Engineer: The target is the helix-turn-helix domain-containing protein from Bacillota that resembles InsJ of insertion element IS150, and the binder is an antibody Fv.

Target sequence: MIDMIQKQNILLSYYREGKSQREIEAMTGIARKTISKYIREYEQWRQEVEMSEKHSDIGELIQAIVEAPTYRWT

Starting design: VH: EVQLVESGGGLVQPGGSLRLSCAASGFTSSNLFMHWVRQAPGQGLEWVAYIDSPFGIISYADSVKGRFTISADTSKNTAYLQMNSLRAEDTAVYYCARDLVYTYGGRLYQALRYWGQGTLVTVSS VL: DIQMTQSPSSLSASVGDRVTITCRASQSIGNGLAWYQQKPGKAPKLLIYSASRLQSGVPSRFSGSRSGTDFTLTISSLQPEDFATYYCQQGIFRRLWLTFGQGTKVEIK

Structure prediction before any mutation:
């Protein structure tokens, strides 16, 4: 949950507000490596949704992104 | 059999408002990754707005910023375009379309795979 | 701020002709170029994405290519159903906005 909220705020800053990863790092104190990871995970998810469109459930895909290998919860 | 159906077009005076709807069906996911694209009479295509409903990621063309608002209701599989402060130059057929996201060389791109039939908005005194 | 310049604006051709339409991006768009066909009174239809990949159900007489920022749609042997207006479109995901070329009308004659 905390990671999901943090991810959403980073993604909104990056895409909606057009902020650079460096600007987001300065504003939030979150390491640029972590920001880059969240952006990459979101873009991978968009790809996976497109590739598995016929059988994907959005709730299951959002859950999988939140549970990416660098953090754990079900 | 994917289907997108626009509605809500009509005749409106300058300065007026309209809300367009785009009802989606036939997709396996409840995601709404929707664009609005308009085409003035005898003119080309002009992109208007985009929404990613799961994350609330939104983008607008400069020509409509501050006047138009895109939104989505995933429980109804419907995206909306609220159009305020309408001008004569907003007269167009408005299409909704669902994106196709693809990768090349490690980068992401968008195209528009599925389109609705369009709804006409006429802004005239 | 990416401009997409299509040429020609229109052309006349006969059934069986080879038709070439070009689209130039004002800056690098990578492979983020799509082509659409639109007939009067109808919605656009996706033909090609990623510069050269045919959308499912599109006839093989359609092809696309890229050279730097120059993109080409080719119809190898024009058919009666191909008389339409064609649009190119850039769609770099990072920017979340799309830009269309102004269109190329392909007319019979």
């Amino acid at each position: 949950m905390i990671d999901m909220i943090q991810k959403q705020n980073i993604l909104l800053s990056y895409y909606r507000e057009g902020k650079s990863q460096r600007e987001i790092e300065a504003m939030t104190g979150i390491a640029r490596k972590t920001i880059s990871k969240y952006i990459r995970e979101y873009e991978q998810w968009r790809q996976e949704v497109e590739m598995s469109e016929k059988h994907s459930d959005i709730g299951e895909l959002i859950q999988a992104i939140v549970e990416a290998p660098t953090y754990r919860w079900t | 059999e994917v289907q997108l159906v626009e509605s809500g077009g009509g005749l409106v005076q300058p300065g007026g408002s309209l809300r367009l709807s785009c009802a989606a069906s036939g997709f396996t996911s409840s995601n709404l990754f929707m664009h609005w694209v308009r085409q003035a009479p005898g003119q080309g295509l002009e992109w208007v707005a985009y929404i990613d409903s799961p994350f609330g990621i939104i983008s607008y063309a400069d020509s409509v910023k501050g006047r138009f608002t895109i939104s989505a209701d995933t429980s109804k599989n419907t995206a909306y375009l609220q159009m305020n402060s309408l001008r004569a130059e907003d007269t167009a057929v408005y299409y909704c379309a669902r994106d196709l996201v693809y990768t090349y060389g490690g980068r992401l791109y968008q195209a528009l795979r599925y389109w609705g039939q369009g709804t006409l908005v006429t802004v005239s005194s | 701020d990416i401009q997409m310049t299509q040429s020609p604006s229109s052309l006349s051709a006969s059934v069986g002709d080879r038709v070439t339409i070009t689209c130039r991006a004002s800056q690098s768009i990578g492979n983020g170029l799509a082509w659409y066909q639109q007939k009067p009174g109808k919605a656009p239809k996706l033909l090609i994405y990623s510069a050269s990949r045919l959308q499912s159900g599109v006839p093989s007489r359609f092809s696309g290519s890229r050279s730097g920022t120059d993109f080409t749609l080719t119809i190898s042997s024009l058919q009666p159903e191909d008389f339409a207006t064609y649009y190119c479109q850039q769609g770099i995901f990072r920017r979340l906005w799309l830009t269309f070329g102004q269109g190329t009308k392909v007319e019979i004659k």

How does the antibody sit?

Analyst: The structures and binding effects described here are all computed predictions; none is measured. Numbering is sequential along each chain.

The antibody lies mainly against helices. VH Phe55, VH Ile57 and VL Phe93 cover a patch formed by target Leu11, Tyr15, Tyr42 and Trp45. Beside them, VH Phe33 rests on target Trp45, Arg46 and Val49. Salt bridges join VH Asp99 to target Arg46 and VH Arg113 to target Glu50.

Engineer: What comes of changing VH phenylalanine 27, aspartate 52 and phenylalanine 55 all to tyrosine?

Analyst: This round is predicted to destabilize the complex severely. Originally, VH Phe27 grazes target Glu53, VH Asp52 hydrogen-bonds to target Tyr42, and VH Phe55 sits on the hydrophobic patch. A ring replacing the small aspartate may crowd the site, but the variant has no reliable pose to confirm that.

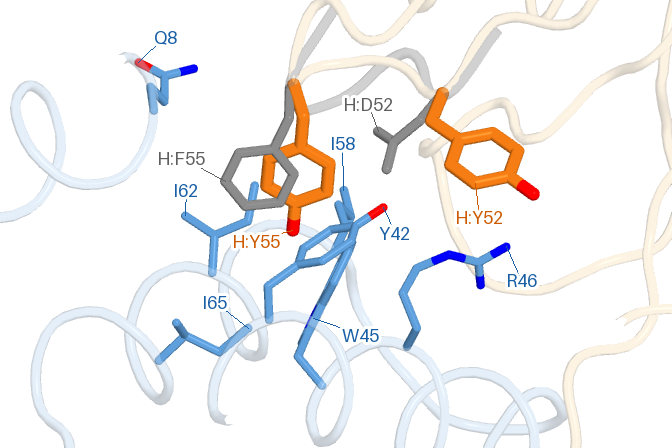
VH phenylalanine 55 and aspartate 52 to tyrosine, overlaid on the earlier pose, with old side chains gray, new ones orange and target residues, including Tyr42, Trp45 and Arg46, blue. Each close-up shows one of several predicted models, with close polar atoms joined by dashes; the text goes by what most predictions agree on, which may be fewer bonds.

Engineer: And VH isoleucine 57 to glutamine, leucine 100 to phenylalanine and valine 101 to proline?

Analyst: Strong destabilization is predicted, so the starting design stays. The original side chains meet target Tyr15 and Tyr42, Glu50, and Arg46, respectively. The new contacts are uncertain, though glutamine may be too polar for the aromatic patch and proline may distort CDR-H3.

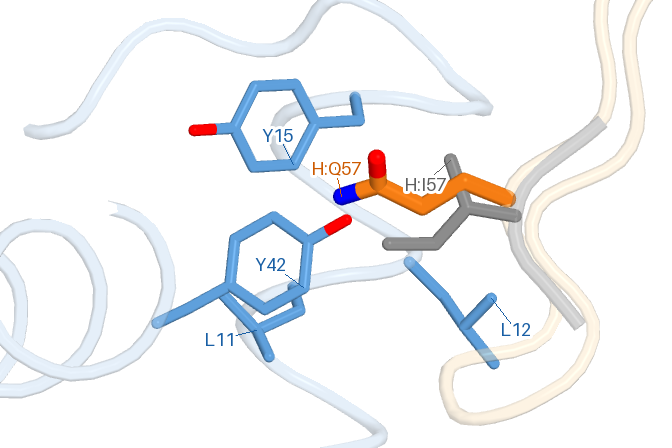
VH isoleucine 57 to glutamine, overlaid on the earlier pose beside target Leu11, Leu12, Tyr15 and Tyr42.

Engineer: What about VH phenylalanine 55 to tryptophan with glycine 56 to leucine?

Analyst: The pair is predicted to stabilize the complex, and this becomes the best design so far. VH Trp55 keeps the contacts with target Leu11, Tyr42 and Trp45, reaches target Met4, Lys7 and Gln8, and adds a backbone hydrogen bond with that glutamine. VH Leu56, like the glycine, only skims the surface. Elsewhere, CDR-H1 gains packing and backbone hydrogen bonds at target Glu53. The larger ring plausibly helps by covering more helix, although neither substitution appears alone.

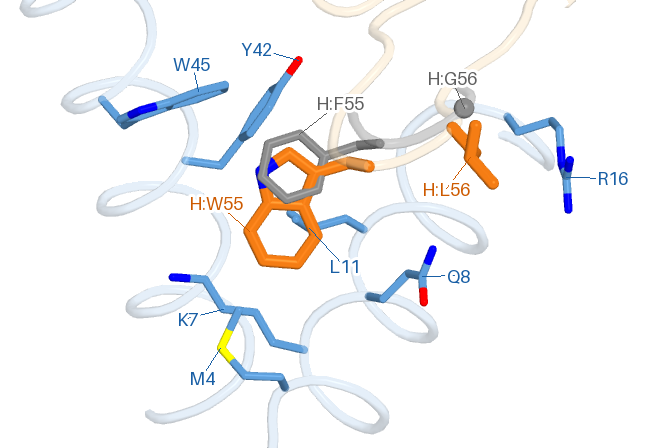
VH phenylalanine 55 to tryptophan and glycine 56 to leucine, with target Met4, Lys7, Gln8, Leu11, Tyr42 and Trp45.

Engineer: From there, VH serine 29 to lysine and threonine 103 to isoleucine?

Analyst: These are predicted to destabilize the complex and are dropped. VH positions 28 and 29 lose their backbone hydrogen bonds with target Glu53, and the lysine merely brushes target Ser52. VH Ile103 meets target Gln47 as threonine does, apparently offering nothing in return.

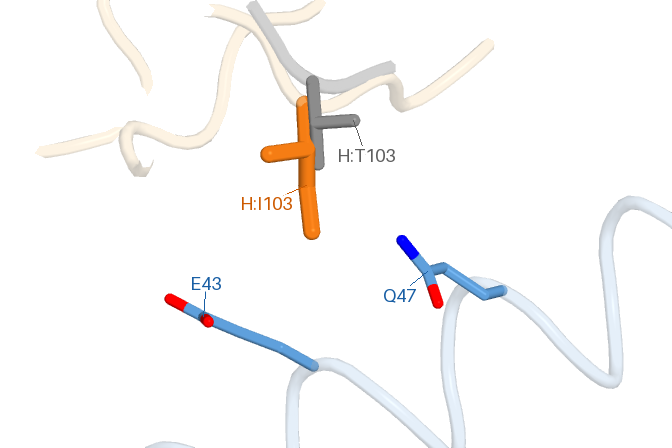
VH threonine 103 to isoleucine near target Glu43 and Gln47, with the old binder overlaid on the new pose.

Engineer: How about VH phenylalanine 33 to tyrosine, aspartate 99 to glycine and leucine 108 to arginine?

Analyst: The prediction is a much less stable complex, so none is kept. No dependable pose emerges. Glycine cannot form the salt bridge to target Arg46, tyrosine adds a hydroxyl to the ring lying on target Trp45 and Val49, and arginine replaces a leucine resting on target Glu43 and Gln47. Any could contribute.

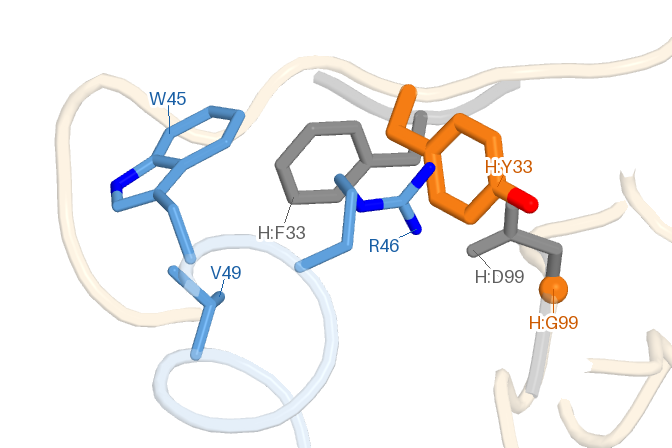
VH phenylalanine 33 to tyrosine and aspartate 99 to glycine, overlaid on the earlier pose by target Trp45, Arg46 and Val49.

Engineer: VH aspartate 99 to methionine and valine 101 to serine, with VL tyrosine 49 to phenylalanine?

Analyst: This set is expected to destabilize the complex greatly and is discarded. Target Arg46 loses its charged partner and the valine that lies against it, while VL Tyr49 has no consistent contact to lose. That points toward the VH substitutions, though the variant cannot be placed with confidence.

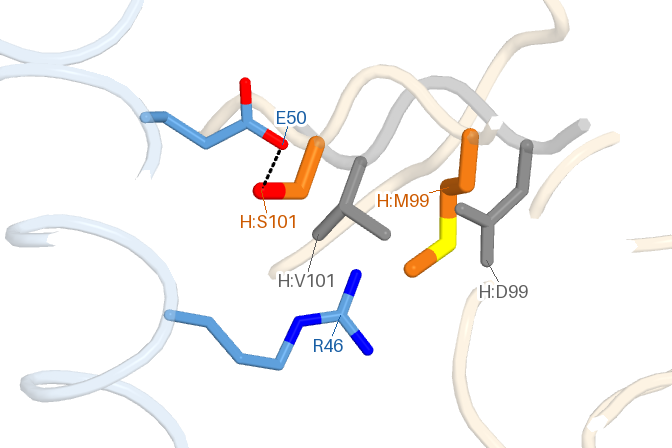
VH valine 101 to serine and aspartate 99 to methionine, with target Arg46 and Glu50.

Engineer: What of VH phenylalanine 33 to tryptophan, isoleucine 58 to alanine and aspartate 99 to glutamate?

Analyst: Predicted stability falls, and the best design so far stands. VH Trp33 and Glu99 preserve the old packing and salt bridge, and VH position 58 stays peripheral. However, CDR-H1 loses contacts with target Glu53, and VH Ile57 leaves target Tyr42. Larger side chains may shift the fit, outweighing a new backbone bond from VL Arg95 to target Tyr15.

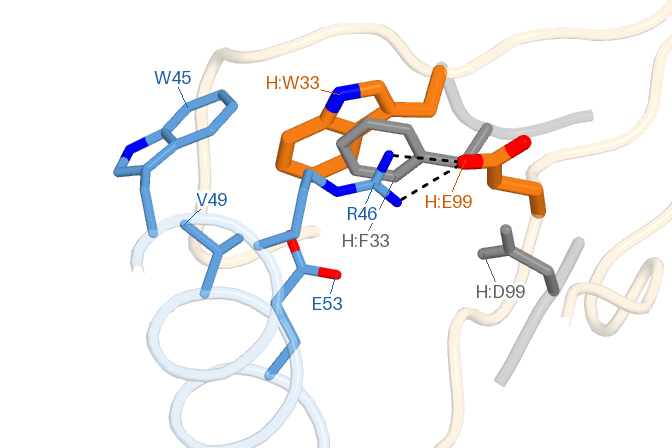
VH phenylalanine 33 to tryptophan and aspartate 99 to glutamate, with target Trp45, Arg46, Val49 and Glu53.

Engineer: And VH arginine 98 to phenylalanine with valine 101 to methionine?

Analyst: They are predicted to destabilize the complex, so neither stays. Phenylalanine gives up the arginine's salt bridge to target Glu53. Methionine still touches target Arg46 but loses the backbone hydrogen bond with target Glu50. New contacts at target Leu12, Tyr15 and Gly18 seem insufficient to replace those polar links.

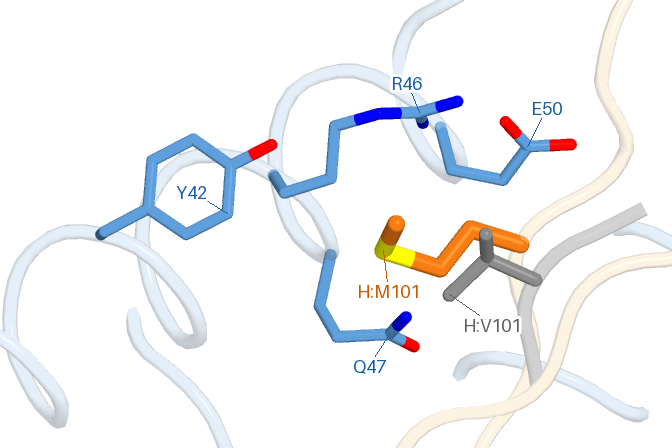
VH valine 101 to methionine, with target Tyr42, Arg46, Gln47 and Glu50.

Engineer: VH tyrosine 50 to valine, aspartate 99 to asparagine and leucine 108 to aspartate?

Analyst: A large predicted destabilization rules this round out. The substitutions remove a hydrogen-bonding hydroxyl and a negative charge, both directed at target Arg46. VH Asp108 might also repel target Glu43, but there is no trustworthy pose to check.

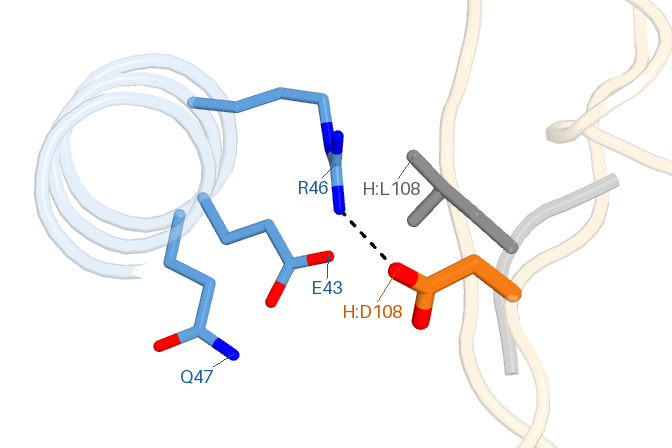
VH leucine 108 to aspartate, with target Glu43, Arg46 and Gln47.

Engineer: What happens with VH phenylalanine 27 to glycine and leucine 100 to aspartate, plus VL tyrosine 49 to asparagine?

Analyst: The complex is predicted to be far less stable, and nothing carries forward. Its arrangement is unresolved. Glycine removes the ring lying against target Glu53, and aspartate puts a negative charge where leucine meets target Glu50, so lost packing and repulsion are plausible causes.

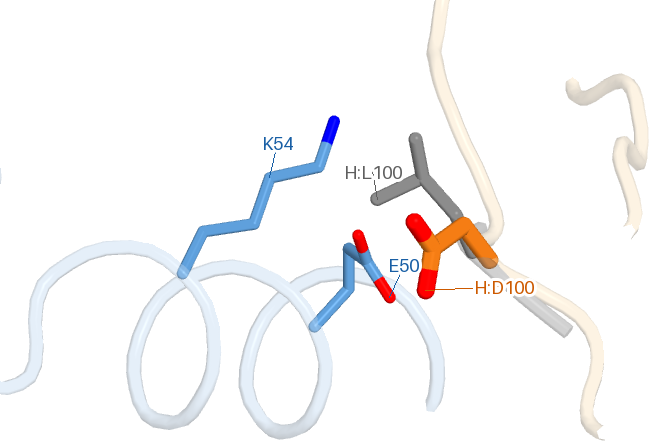
VH leucine 100 to aspartate, with target Glu50 and Lys54.

Engineer: VH aspartate 99 to glutamate, valine 101 to threonine and arginine 113 to lysine?

Analyst: This combination is predicted to destabilize the complex and is set aside. Target Arg46 keeps its salt bridge, gains another from VH Asp52 and hydrogen-bonds to the threonine. But target Glu50 loses its links to VH positions 101 and 113, and target Glu53 its bond to VH Thr28. Extra bonds to one residue apparently do not repay losses along the helix.

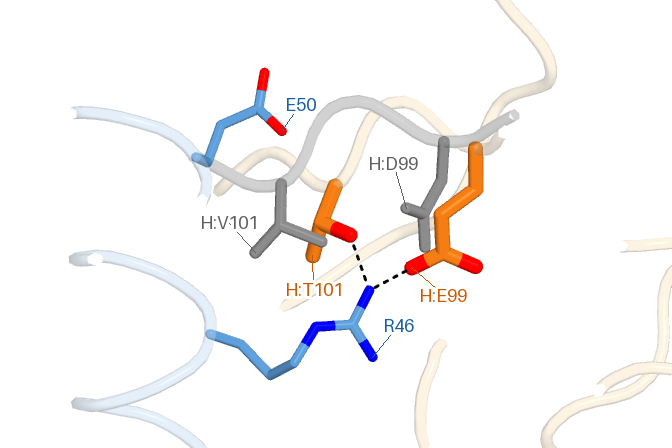
VH valine 101 to threonine and aspartate 99 to glutamate, with target Arg46 and Glu50.

Engineer: How do VH aspartate 52 to glutamate, VH isoleucine 57 to valine and VL phenylalanine 93 to glycine fare?

Analyst: They are predicted to destabilize the complex sharply and are not retained. The isoleucine and phenylalanine both cover target Tyr15 and Tyr42, so shrinking them together may expose those rings. Without a credible pose, the fate of the aspartate's hydrogen bond to target Tyr42 is unknown.

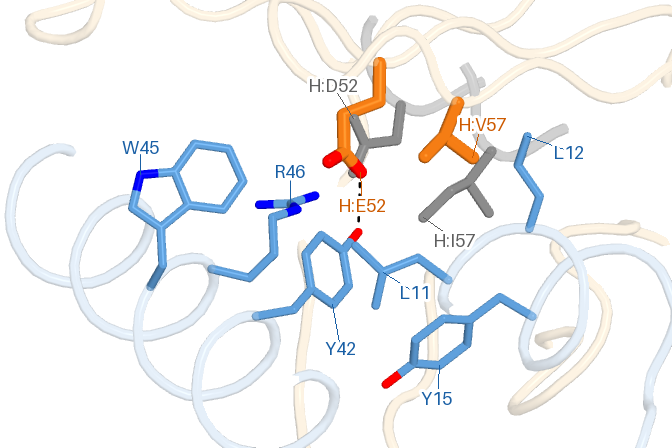
VH aspartate 52 to glutamate and isoleucine 57 to valine, with target Tyr15, Tyr42, Trp45 and Arg46.

Engineer: VH phenylalanine 33 to serine with VL serine 56 to proline?

Analyst: Predicted stability drops steeply, leaving the best design so far unchanged. The variant's placement is uncertain, but serine is probably too small to replace a ring spanning target Trp45, Arg46 and Val49. VL Ser56 only grazes target Asp57, though proline could alter its loop.

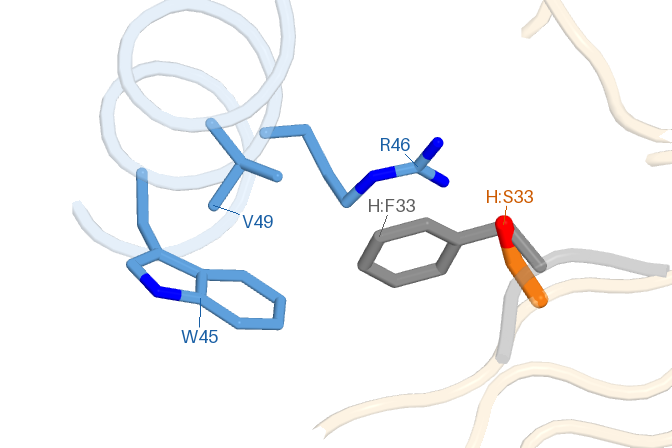
VH phenylalanine 33 to serine, overlaid on the earlier pose by target Trp45, Arg46 and Val49.

Engineer: And VH aspartate 52 to glutamate, VH isoleucine 57 to leucine and VL arginine 95 to glycine?

Analyst: Together they are predicted to stabilize the complex, and all carry forward. VH Glu52 keeps the hydrogen bond to target Tyr42 and reaches target Arg46 for a salt bridge. VH Leu57 trades target Tyr15 for Leu11 and Leu12 while staying on Tyr42. VL Gly95 replaces an unengaged arginine and bonds backbone to backbone with target Tyr15. Each may help offset VH Leu108 leaving target Gln47.

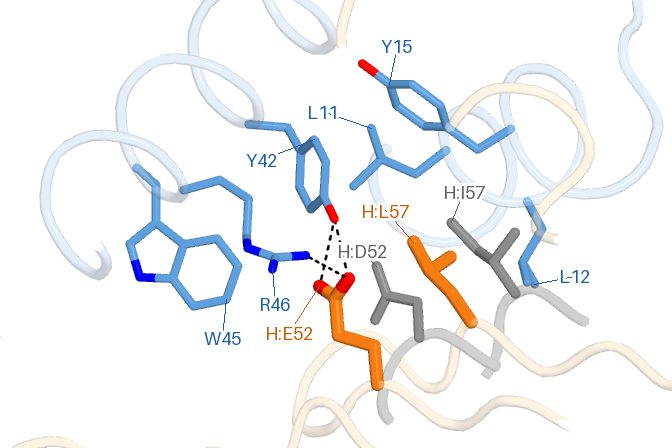
VH isoleucine 57 to leucine and aspartate 52 to glutamate, with target Leu11, Leu12, Tyr15, Tyr42 and Arg46.

Engineer: What about VH phenylalanine 33 to asparagine, leucine 57 to isoleucine and tyrosine 104 to aspartate?

Analyst: Heavy destabilization is predicted, so these are dropped. VH Asn33 loses target Trp45 and Val49 and scarcely reaches Arg46, while VH Ile57 loses target Leu11. CDR-H1 rearranges its contacts, and VH position 104 has no lasting contact either way. Reduced hydrophobic coverage is the likeliest explanation.

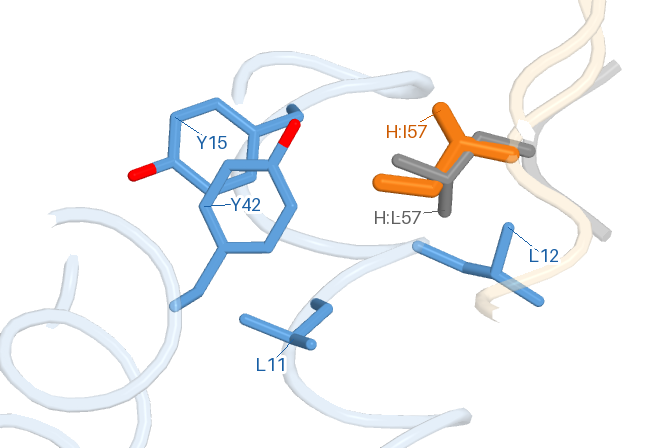
VH leucine 57 to isoleucine, with target Leu11, Leu12, Tyr15 and Tyr42.

Engineer: VH proline 54 to alanine with VL serine 56 to threonine?

Analyst: This round is predicted to stabilize the complex, and both substitutions stay. VL Thr56 turns a glancing contact into hydrogen bonds with target Asp57 and Glu60, while VH Ala54 still meets target Trp45. VH Glu52 loses its salt bridge and its packing against target Tyr42, and VH Trp55 leaves target Trp45. The new bonds may outweigh these losses, although removing proline could also matter.

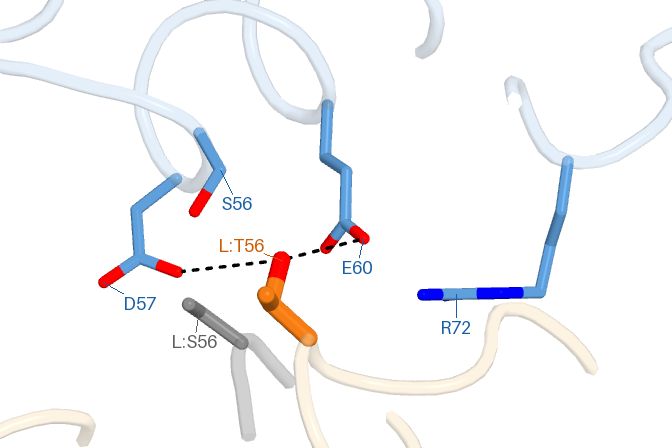
VL serine 56 to threonine, with target Ser56, Asp57, Glu60 and Arg72.

Engineer: Which design is best overall?

Analyst: The one carrying VH Glu52, Ala54, Trp55, Leu56 and Leu57 with VL Thr56 and Gly95. Its complex is predicted to be far more stable than the starting one, with a confidently modelled interface.

Final design: VH: EVQLVESGGGLVQPGGSLRLSCAASGFTSSNLFMHWVRQAPGQGLEWVAYIESAWLLISYADSVKGRFTISADTSKNTAYLQMNSLRAEDTAVYYCARDLVYTYGGRLYQALRYWGQGTLVTVSS VL: DIQMTQSPSSLSASVGDRVTITCRASQSIGNGLAWYQQKPGKAPKLLIYSASRLQTGVPSRFSGSRSGTDFTLTISSLQPEDFATYYCQQGIFRGLWLTFGQGTKVEIK

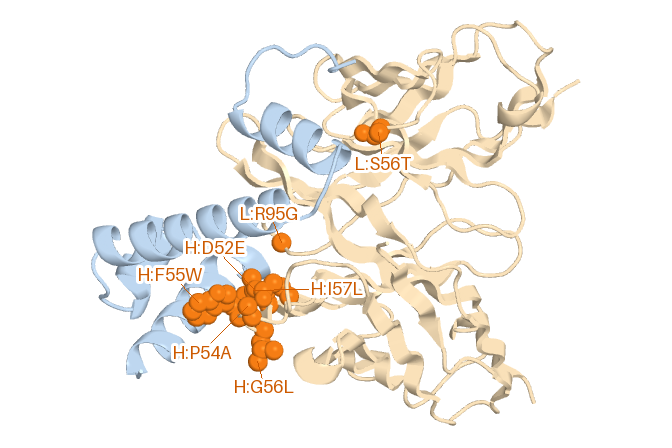
The final complex, with the target pale blue, the binder pale orange and side chains that differ from the start as orange spheres.

Engineer: What does this target want from a binder?

Analyst: The predictions favor broad hydrophobic coverage: tryptophan at VH 55 reaching from target Met4 to Tyr42, leucine at VH 57 over target Leu11 and Leu12, and phenylalanines at VL 93 against target Tyr15 and Tyr42 and at VH 33 against target Trp45 and Val49.

They also favor matched polar partners. VH Asp99 and Tyr50 hold target Arg46, VH Glu52 bonds to target Tyr42, and VH Val101 makes a backbone bond with target Glu50. VH Arg98 and CDR-H1 hold target Glu53. VH Arg113 now pairs with target Asp57, which VL Thr56 also engages along with target Glu60.

Because the substitutions come in groups, individual effects remain inferences. Still, the predictions argue against shrinking the central aromatic side chains, neutralizing VH 99, placing acids at VH 100 or 108 near the target's glutamates, and giving up backbone hydrogen bonds to target Glu50 and Glu53.